Scientist: Which surface of the target does this minibinder cover? The target is Hcp, the type VI secretion system needle protein from Flavobacteriaceae.

Its sequence is: MSFLSQLEINDKKYKILECTFDFDQPLDDSGRPSGRPRGGIILLTLEFTNETNLLTWMVSPTQQEDGKVTFFRQDGMSKMLSIEFTKAYCAKLSGYFNHTGNQPLKLRIKITAEEMNLNNVPFKNNWPVKQ

The 77-residue starting binder is: SKLIIREAKAELMSFARLLIDALRKDTGDPNGEKYIELEFKDVTNYNPDTGTGIVTLTIRHAGDVIPLEFEVDLSNN

Computed backbone of the complex, before any changes:
Amino acid sequence: MSFLSQLEINDKKYKILECTFDFDQPLDDSGRPSGRPRGGIILLTLEFTNETNLLTWMVSPTQQEDGKVTFFRQDGMSKMLSIEFTKAYCAKLSGYFNHTGNQPLKLRIKITAEEMNLNNVPFKNNWPVKQ
Amino acid sequence: SKLIIREAKAELMSFARLLIDALRKDTGDPNGEKYIELEFKDVTNYNPDTGTGIVTLTIRHAGDVIPLEFEVDLSNN
């Protein structure tokens, strides 16, 4: 049985169909870690339901949002994992169309965040302040 | 597969209208006074392993260019 997962932004909840998140450590020429991990990227697949509250964020080069991705256990009530993010941009919007599904259009988004907290493990990018 | 591509384009046009409304709000053009150009590029990059191809819709508005790529599953035609 699959876990339920949801995205929360501005007190609105969105069903997540697929979620991937990554941390990278830069490597030196010998293949060993050579710096602190880089990350703060979340890849999500969402159902498109004609609900349009996020579309402005998705197309804006300047709008930032705070939010949370939550994975629930099979009972749908207890948390398994949460990812809190702050000052996040939508860095990419694309889609997937499948003629045969009940939900033929799915949206894929790439979220990049200045700060992320994975179950009390904090991570922070030091982005330069833009003019 | 032509029918699936037509259905995909129709769905993408509906989505594009919602995106245009959002883009107009973001750029301070809520009444749509600035020029918009829409361009479809038919299926490219067909992948025979997955039965999918890419349909691209490009939105041009007020000097901005937003290319939207949609993966279309052609395997169930």

Colleague: The binder's first helix lies over a hydrophobic patch that includes target Phe48, Leu55 and Leu105, while its third strand pairs with the backbone of target Gly95 and Phe97. All structures and binding outcomes here are computed, not measured. Each candidate is compared with the parent sequence, the best design so far. Residues are the binder's unless I assign them to the target.

Scientist: Should I prioritize p.Glu69Ser with p.Asp73Leu when choosing binders to make?

Colleague: No, predicted binding falls. Glu69 pairs with the backbone of target Gly95, and Asp73 hydrogen-bonds to target Tyr96. Leucine's side chain cannot hydrogen-bond, which may matter, but the candidate has no reliable placement to inspect.

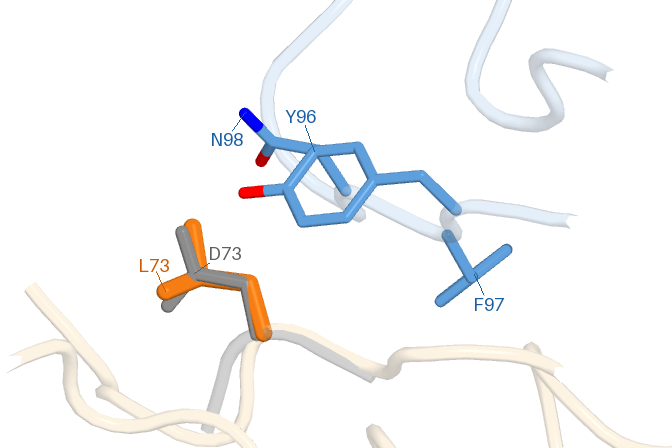
The p.Asp73Leu site beside target Tyr96, Phe97 and Asn98, with the old side chain gray, the new one orange and target residues blue. In every panel, a dashed line is a polar contact in that particular model; the description keeps to bonds found in a majority of the models.

Scientist: Take p.Glu7Gln, p.Glu11Ile and p.Leu19Tyr. Should I worry about binding?

Colleague: Yes, it is predicted to worsen greatly, leaving the pose uncertain. In the parent sequence, Glu7 only grazes Hcp, Glu11 rests against target Phe97 and Pro104, and Leu19 meets target Leu55. Tyrosine may be too bulky for that last contact.

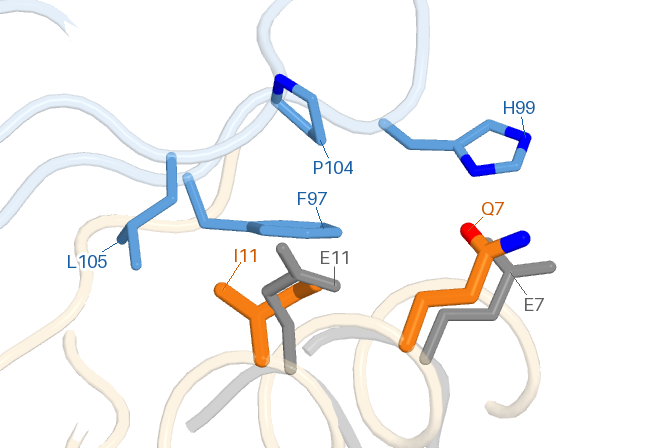
Substitutions p.Glu11Ile and p.Glu7Gln, overlaid on the parent pose near target Phe97, His99 and Pro104.

Scientist: Predict the effect of p.Leu23Phe and p.Glu71Trp on complex formation.

Colleague: It is predicted to be disfavoured. Leu23 merely brushes target Val59, whereas Glu71 joins the strand pairing and forms a salt bridge with target Arg108. No dependable pose emerges, but losing that charge is a plausible cost.

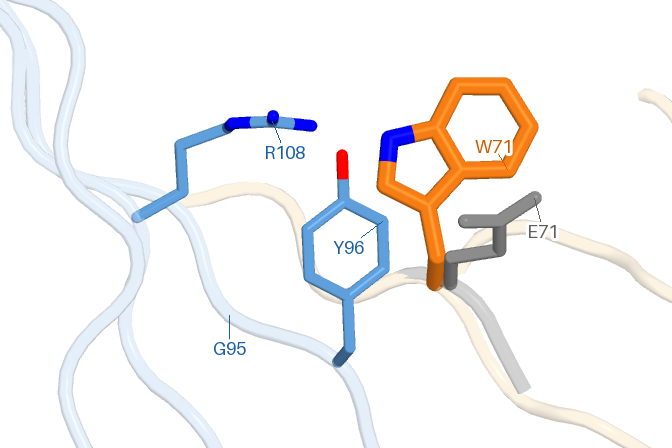
The p.Glu71Trp site with target Gly95, Tyr96 and Arg108.

Scientist: Assume p.Glu11Trp, p.Leu18Gln and p.Val72Gln are introduced. Does binding drop?

Colleague: Yes, it is predicted to drop sharply, with no clear docking arrangement. Glu11 and Val72 normally touch target Phe97, and Leu18 lies against target Phe48 and Thr52. Polar glutamines may suit those aromatic neighbours poorly, and tryptophan may crowd them.

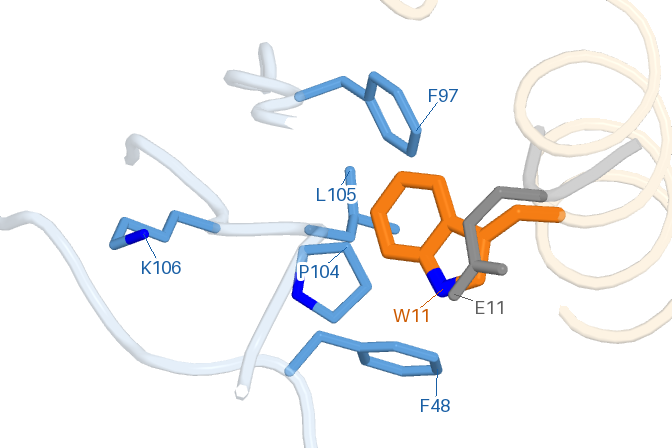
Substitution p.Glu11Trp, overlaid on the parent pose near target Phe48, Phe97 and Pro104.

Scientist: Do p.Asp64Arg and p.Phe70Lys weaken or strengthen binding?

Colleague: They greatly strengthen predicted binding, and this becomes the parent sequence. Asp64 has no lasting contact, but Arg64 hydrogen-bonds to the backbone of target Met58, Val59, Ser60 and Cys90. Arginine's long reach and multiple donors suit backbone carbonyls. Lys70 trades phenylalanine's contacts with target Gly95 and Leu105 for packing against target Phe97 and a hydrogen bond to the backbone of target Asn98.

The binder also shifts. Leu12 and Phe15 reach target Phe97, and Ile66 reaches target Leu93, while Ile4 and Ala8 lose their contacts and Phe15 leaves target Leu55. Neither substitution can take sole credit.

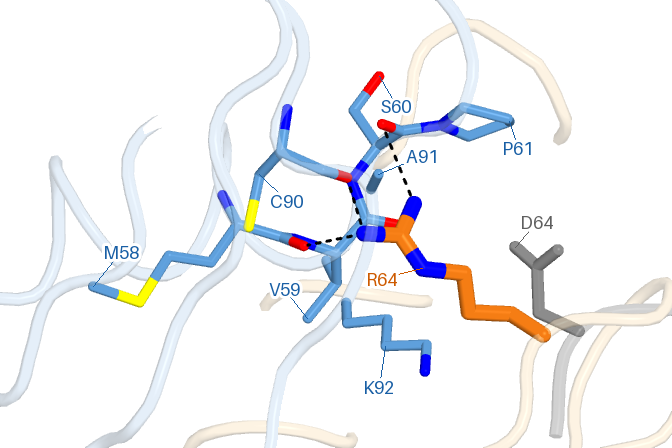
Substitution p.Asp64Arg near target Met58, Val59, Ser60 and Cys90, with the old binder overlaid on the new pose.

Scientist: Would p.Leu68Tyr with p.Glu69Trp compromise the binder's hold?

Colleague: Yes, severely, according to the prediction. Leu68 skims target Gly95, and Glu69 now pairs with target Gly95 and Phe97. Two large rings might disturb that pairing, although the candidate's geometry is unresolved.

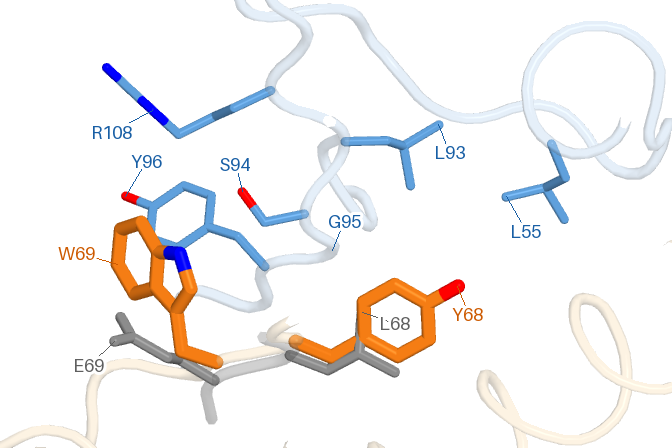
Substitutions p.Glu69Trp and p.Leu68Tyr with target Leu93, Gly95 and Tyr96.

Scientist: Does p.Asp26Leu with p.Lys70Ile deserve priority?

Colleague: No, expected binding falls steeply, without a trustworthy pose. Asp26 hydrogen-bonds to target Ser60, and Lys70 to the backbone of target Asn98. Hydrocarbon side chains would presumably remove these polar links at both ends of the interface.

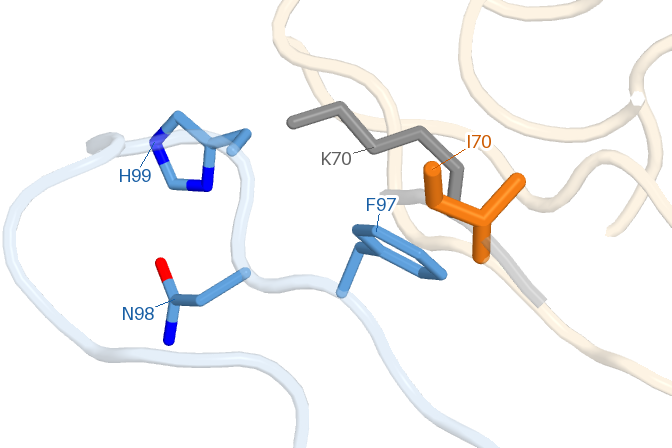
Substitution p.Lys70Ile, overlaid on the parent pose beside target Phe97, Asn98 and His99.

Scientist: With p.Phe15Lys, p.Ala22Leu and p.Glu71Ser, should I be worried?

Colleague: Yes, modelled binding is far worse, and the binder cannot be placed reliably. Phe15 sits among target Phe48, Phe97, Leu105 and Leu107, where burying a charge is probably costly. Ala22's contact with target Leu55 and Glu71's hydrogen bond to target Tyr96 may suffer too.

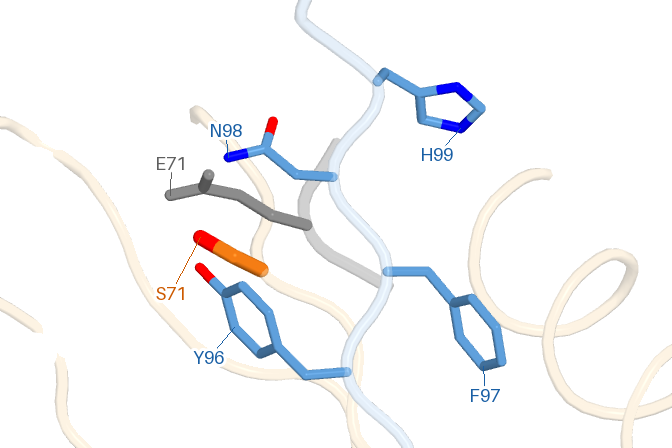
The p.Glu71Ser site with target Tyr96, Phe97 and His99.

Scientist: What do p.Leu19Ile, p.Leu23Ile and p.Glu69His do to complex formation?

Colleague: It is predicted to be favoured, and all three carry forward. Position 19 moves from target Leu55 and Leu93 to target Val59, which position 23 still touches. His69 keeps the backbone pairing and adds packing against target Tyr96. That ring contact may help, though its effect cannot be separated from the helix changes.

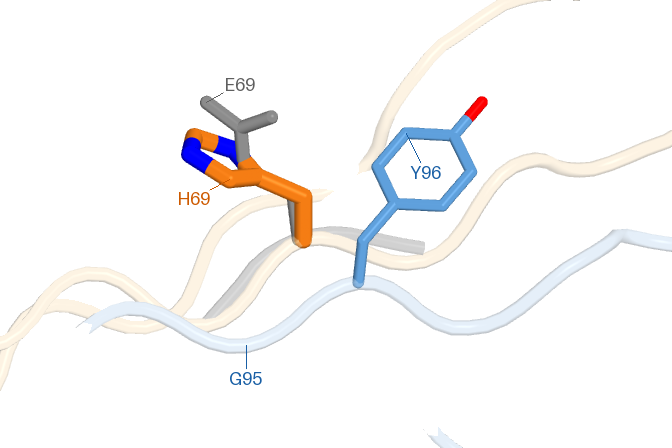
The p.Glu69His site with target Gly95 and Tyr96.

Scientist: Suppose p.His69Phe and p.Glu71Leu go in. Does binding drop?

Colleague: Yes, it is predicted to drop. Phe69 retains the pairing and the contact with target Tyr96. Leu71 keeps glutamate's contacts and even adds a backbone hydrogen bond with target His99. The contacts don't explain this loss.

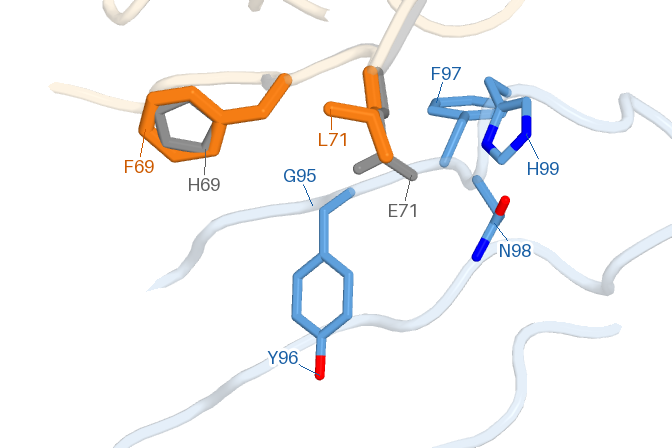
Substitutions p.Glu71Leu and p.His69Phe with target Tyr96, Phe97 and His99.

Scientist: Is binding weaker or stronger with p.Glu11His, p.Arg64Thr and p.Glu71Asp?

Colleague: Much weaker in the prediction, which gives no settled complex. Threonine is probably too short to reach the target backbone around Met58 and Cys90 as Arg64 does. Glu11's packing against target Phe97 and Glu71's against target His99 could also change.

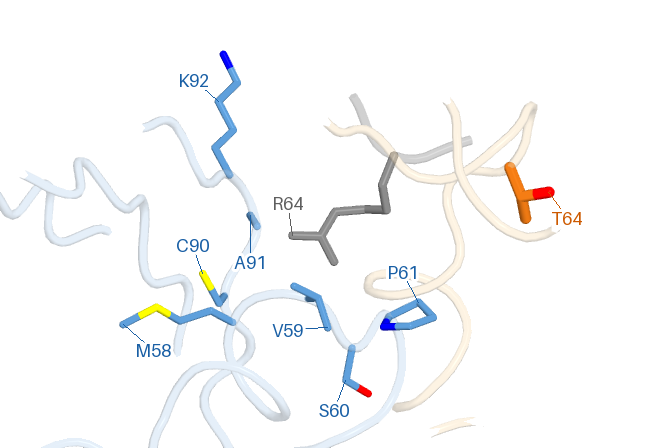
Substitution p.Arg64Thr, overlaid on the parent pose near target Met58, Ser60 and Cys90.

Scientist: Are p.Lys70Asp and p.Val72Tyr likely to loosen the hold?

Colleague: Yes, the predicted hold is far looser and the pose doubtful. Short, acidic aspartate is unlikely to lie along target Phe97 and bond to the backbone of target Asn98 as lysine does. Val72 hardly reaches target His99, so tyrosine's part is unclear.

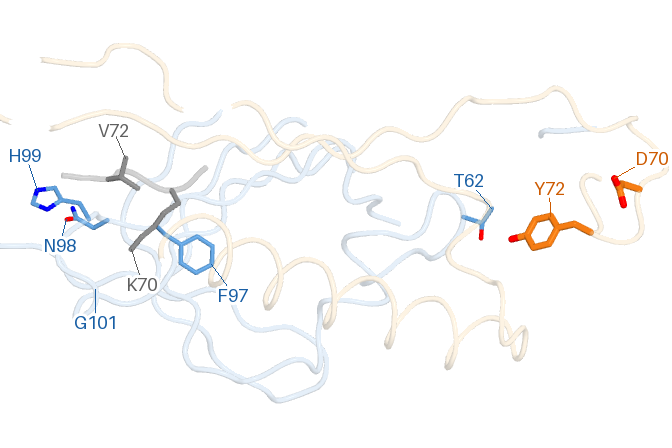
Substitutions p.Lys70Asp and p.Val72Tyr, overlaid on the parent pose beside target Phe97, Asn98 and His99.

Scientist: Should I put p.Leu18Phe with p.Ile23Leu high on my list?

Colleague: No, computed binding falls. Phe18 keeps leucine's contact with target Phe48 but loses target Thr52. Position 23 still meets target Val59, and Glu71 gains a contact with target Asn98. A poorer fit at either helix position could be responsible.

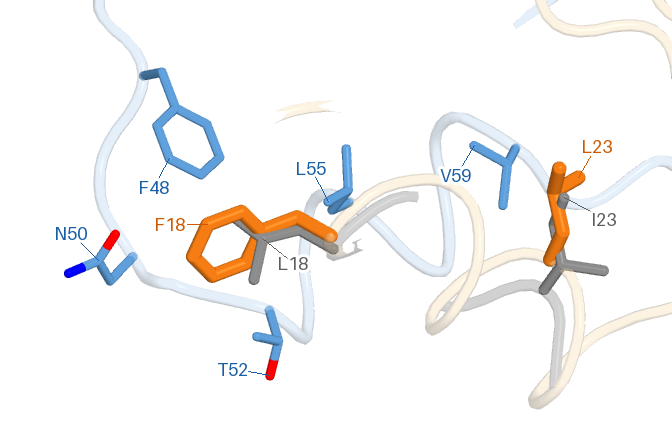
Substitutions p.Leu18Phe and p.Ile23Leu with target Phe48, Thr52 and Val59.

Scientist: Consider p.Ile23Phe and p.Gly32Val. Is there cause for concern?

Colleague: No, they are predicted to enhance binding, and both enter the parent sequence. Phe23 keeps the contact with target Val59, which Ala22 now also reaches, and Asp73 meets target His99. Loop position 32 makes no steady contact before or after, so any effect there is probably indirect. Phe23 also appears in the unsuccessful p.Glu71Trp candidate, so it doesn't guarantee a gain.

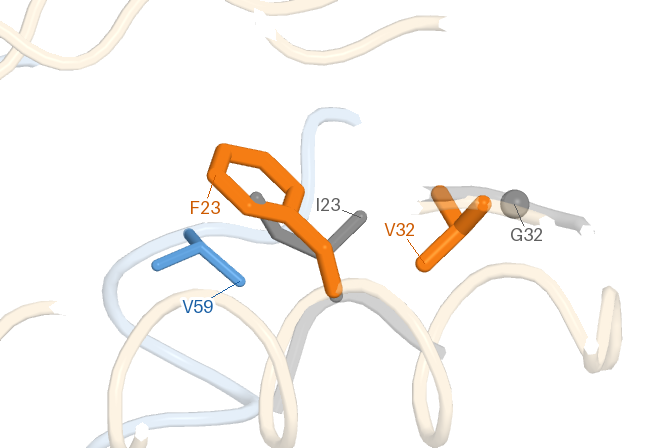
Substitutions p.Ile23Phe and p.Gly32Val, shown with target Val59.

Scientist: How would p.Leu12Tyr and p.Leu68Tyr affect complex formation?

Colleague: It is predicted to be strongly disfavoured. Leu12 rests against target Phe97, and Leu68 lightly touches target Gly95. There may be too little room for tyrosines, though no credible pose is available to check.

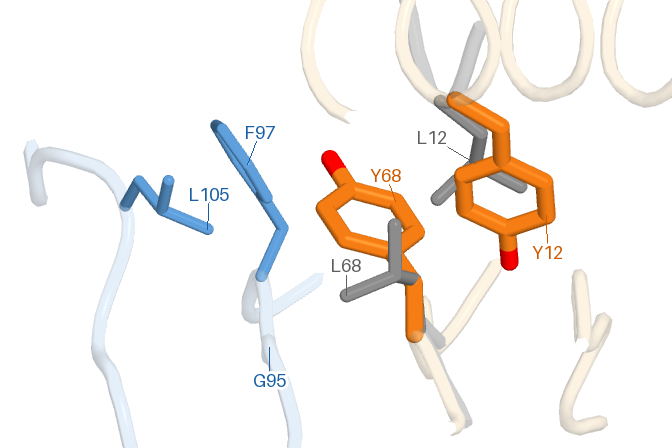
Substitutions p.Leu68Tyr and p.Leu12Tyr with target Gly95, Phe97 and Leu105.

Scientist: Assume p.Glu11Lys, p.Ile66Arg and p.Pro67Asp. Is a drop predicted?

Colleague: Yes, a large one. Lys11 still touches target Phe97, and Arg66 keeps target Leu93 while adding a bond to the backbone of target Met58. Asp67 keeps its pairing with target Gly95 but loses proline's contact with target Ser94. The binder shifts, Ile19 moves from target Val59 to Leu55, and Arg64 loses target Cys90. Perhaps the two arginines compete for one site.

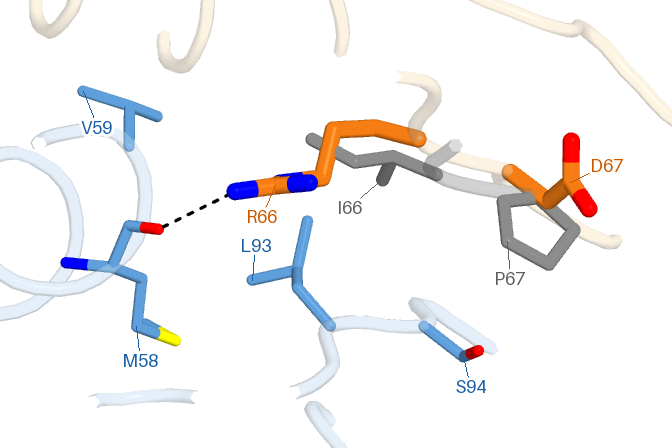
Substitutions p.Ile66Arg and p.Pro67Asp with target Met58, Leu93 and Ser94.

Scientist: Do p.Leu68Asn and p.Glu71Ser strengthen binding or weaken it?

Colleague: They weaken it greatly in the prediction, leaving the arrangement undefined. Glu71 now packs against and hydrogen-bonds to target His99, which serine may not reach. Leu68 scarcely contacts target Gly95, but might support the strand in a way asparagine cannot.

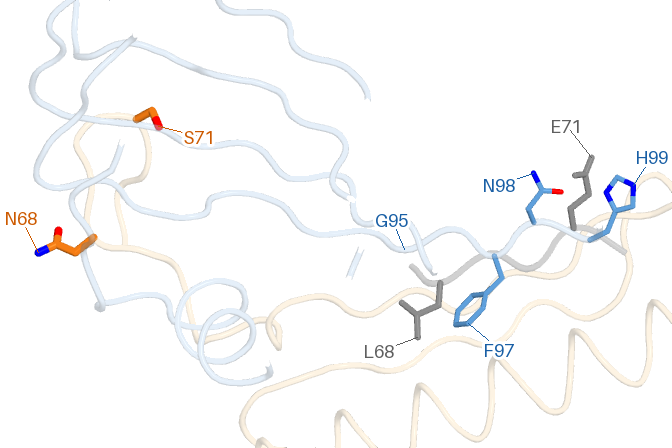
Substitutions p.Glu71Ser and p.Leu68Asn, overlaid on the parent pose near target Gly95, Phe97 and His99.

Scientist: Would p.Glu11Arg with p.Glu71Ser compromise the hold?

Colleague: Yes, a much weaker hold is expected, with no convincing pose. Glu11 beside target Phe97 has its charge reversed, and Glu71 beside target His99 is shortened. Every candidate with Ser71 fares far worse, but none isolates it.

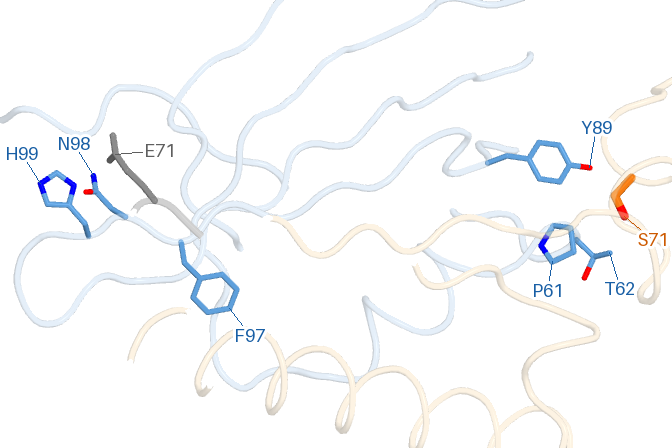
Substitution p.Glu71Ser, overlaid on the parent pose near target Phe97, Asn98 and His99.

Scientist: Is p.Ala22Tyr with p.His69Leu worth prioritizing?

Colleague: No, predicted binding falls heavily, and the placement is uncertain. Ala22 fits against target Leu55 and Val59, where tyrosine probably needs too much room. Leucine also removes the His69 ring that lies against target Tyr96.

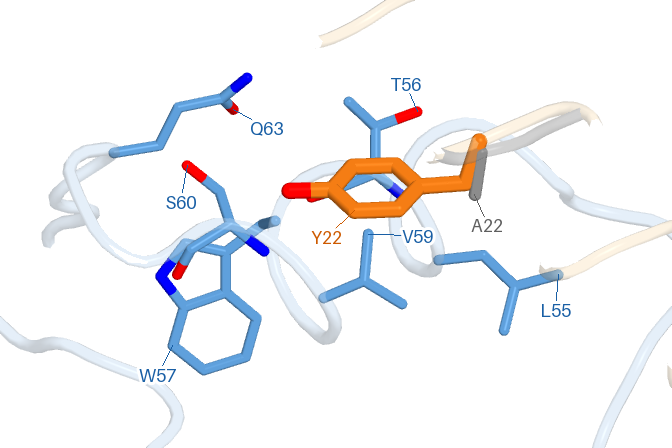
Substitution p.Ala22Tyr, overlaid on the parent pose near target Leu55, Thr56 and Val59.

Scientist: Which design comes out best overall?

Colleague: The one carrying p.Leu19Ile, p.Leu23Phe, p.Gly32Val, p.Asp64Arg, p.Glu69His and p.Phe70Lys relative to the start. Its predicted binding is far better, and its interface is confidently modelled.

Its sequence is: SKLIIREAKAELMSFARLIIDAFRKDTGDPNVEKYIELEFKDVTNYNPDTGTGIVTLTIRHAGRVIPLHKEVDLSNN

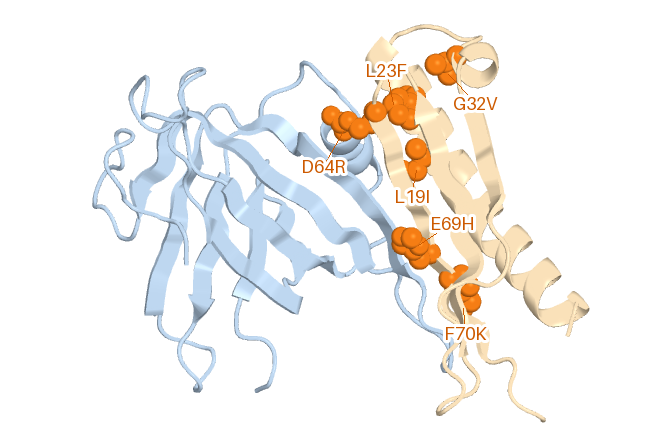
The whole final complex, with the target pale blue, the binder pale orange and side chains that differ from the start as orange spheres.

Scientist: So what does this target want from a binder?

Colleague: The predictions favour a hydrophobic helix face, with Leu12, Phe15 and Leu18 covering the patch around target Phe48 and Phe97. Ile19, a small Ala22 and Phe23 gather around target Val59, and polar Asp26 hydrogen-bonds to target Ser60 and Gln63.

They also favour a strand that pairs with target Gly95 and Phe97 through positions 67, 69 and 71, placing Ile66 against target Leu93, His69 against target Tyr96 and Glu71 against target His99. Long hydrogen-bond donors, Arg64 and Lys70, reach the target backbone near either end.

They argue against a charge at 15, large rings at 12, 22 or 68, shorter side chains at 64 or 70, a second arginine at 66, and the replacements tried for Glu11 and Glu71. Because every candidate combines substitutions, each preference for a single position remains an inference.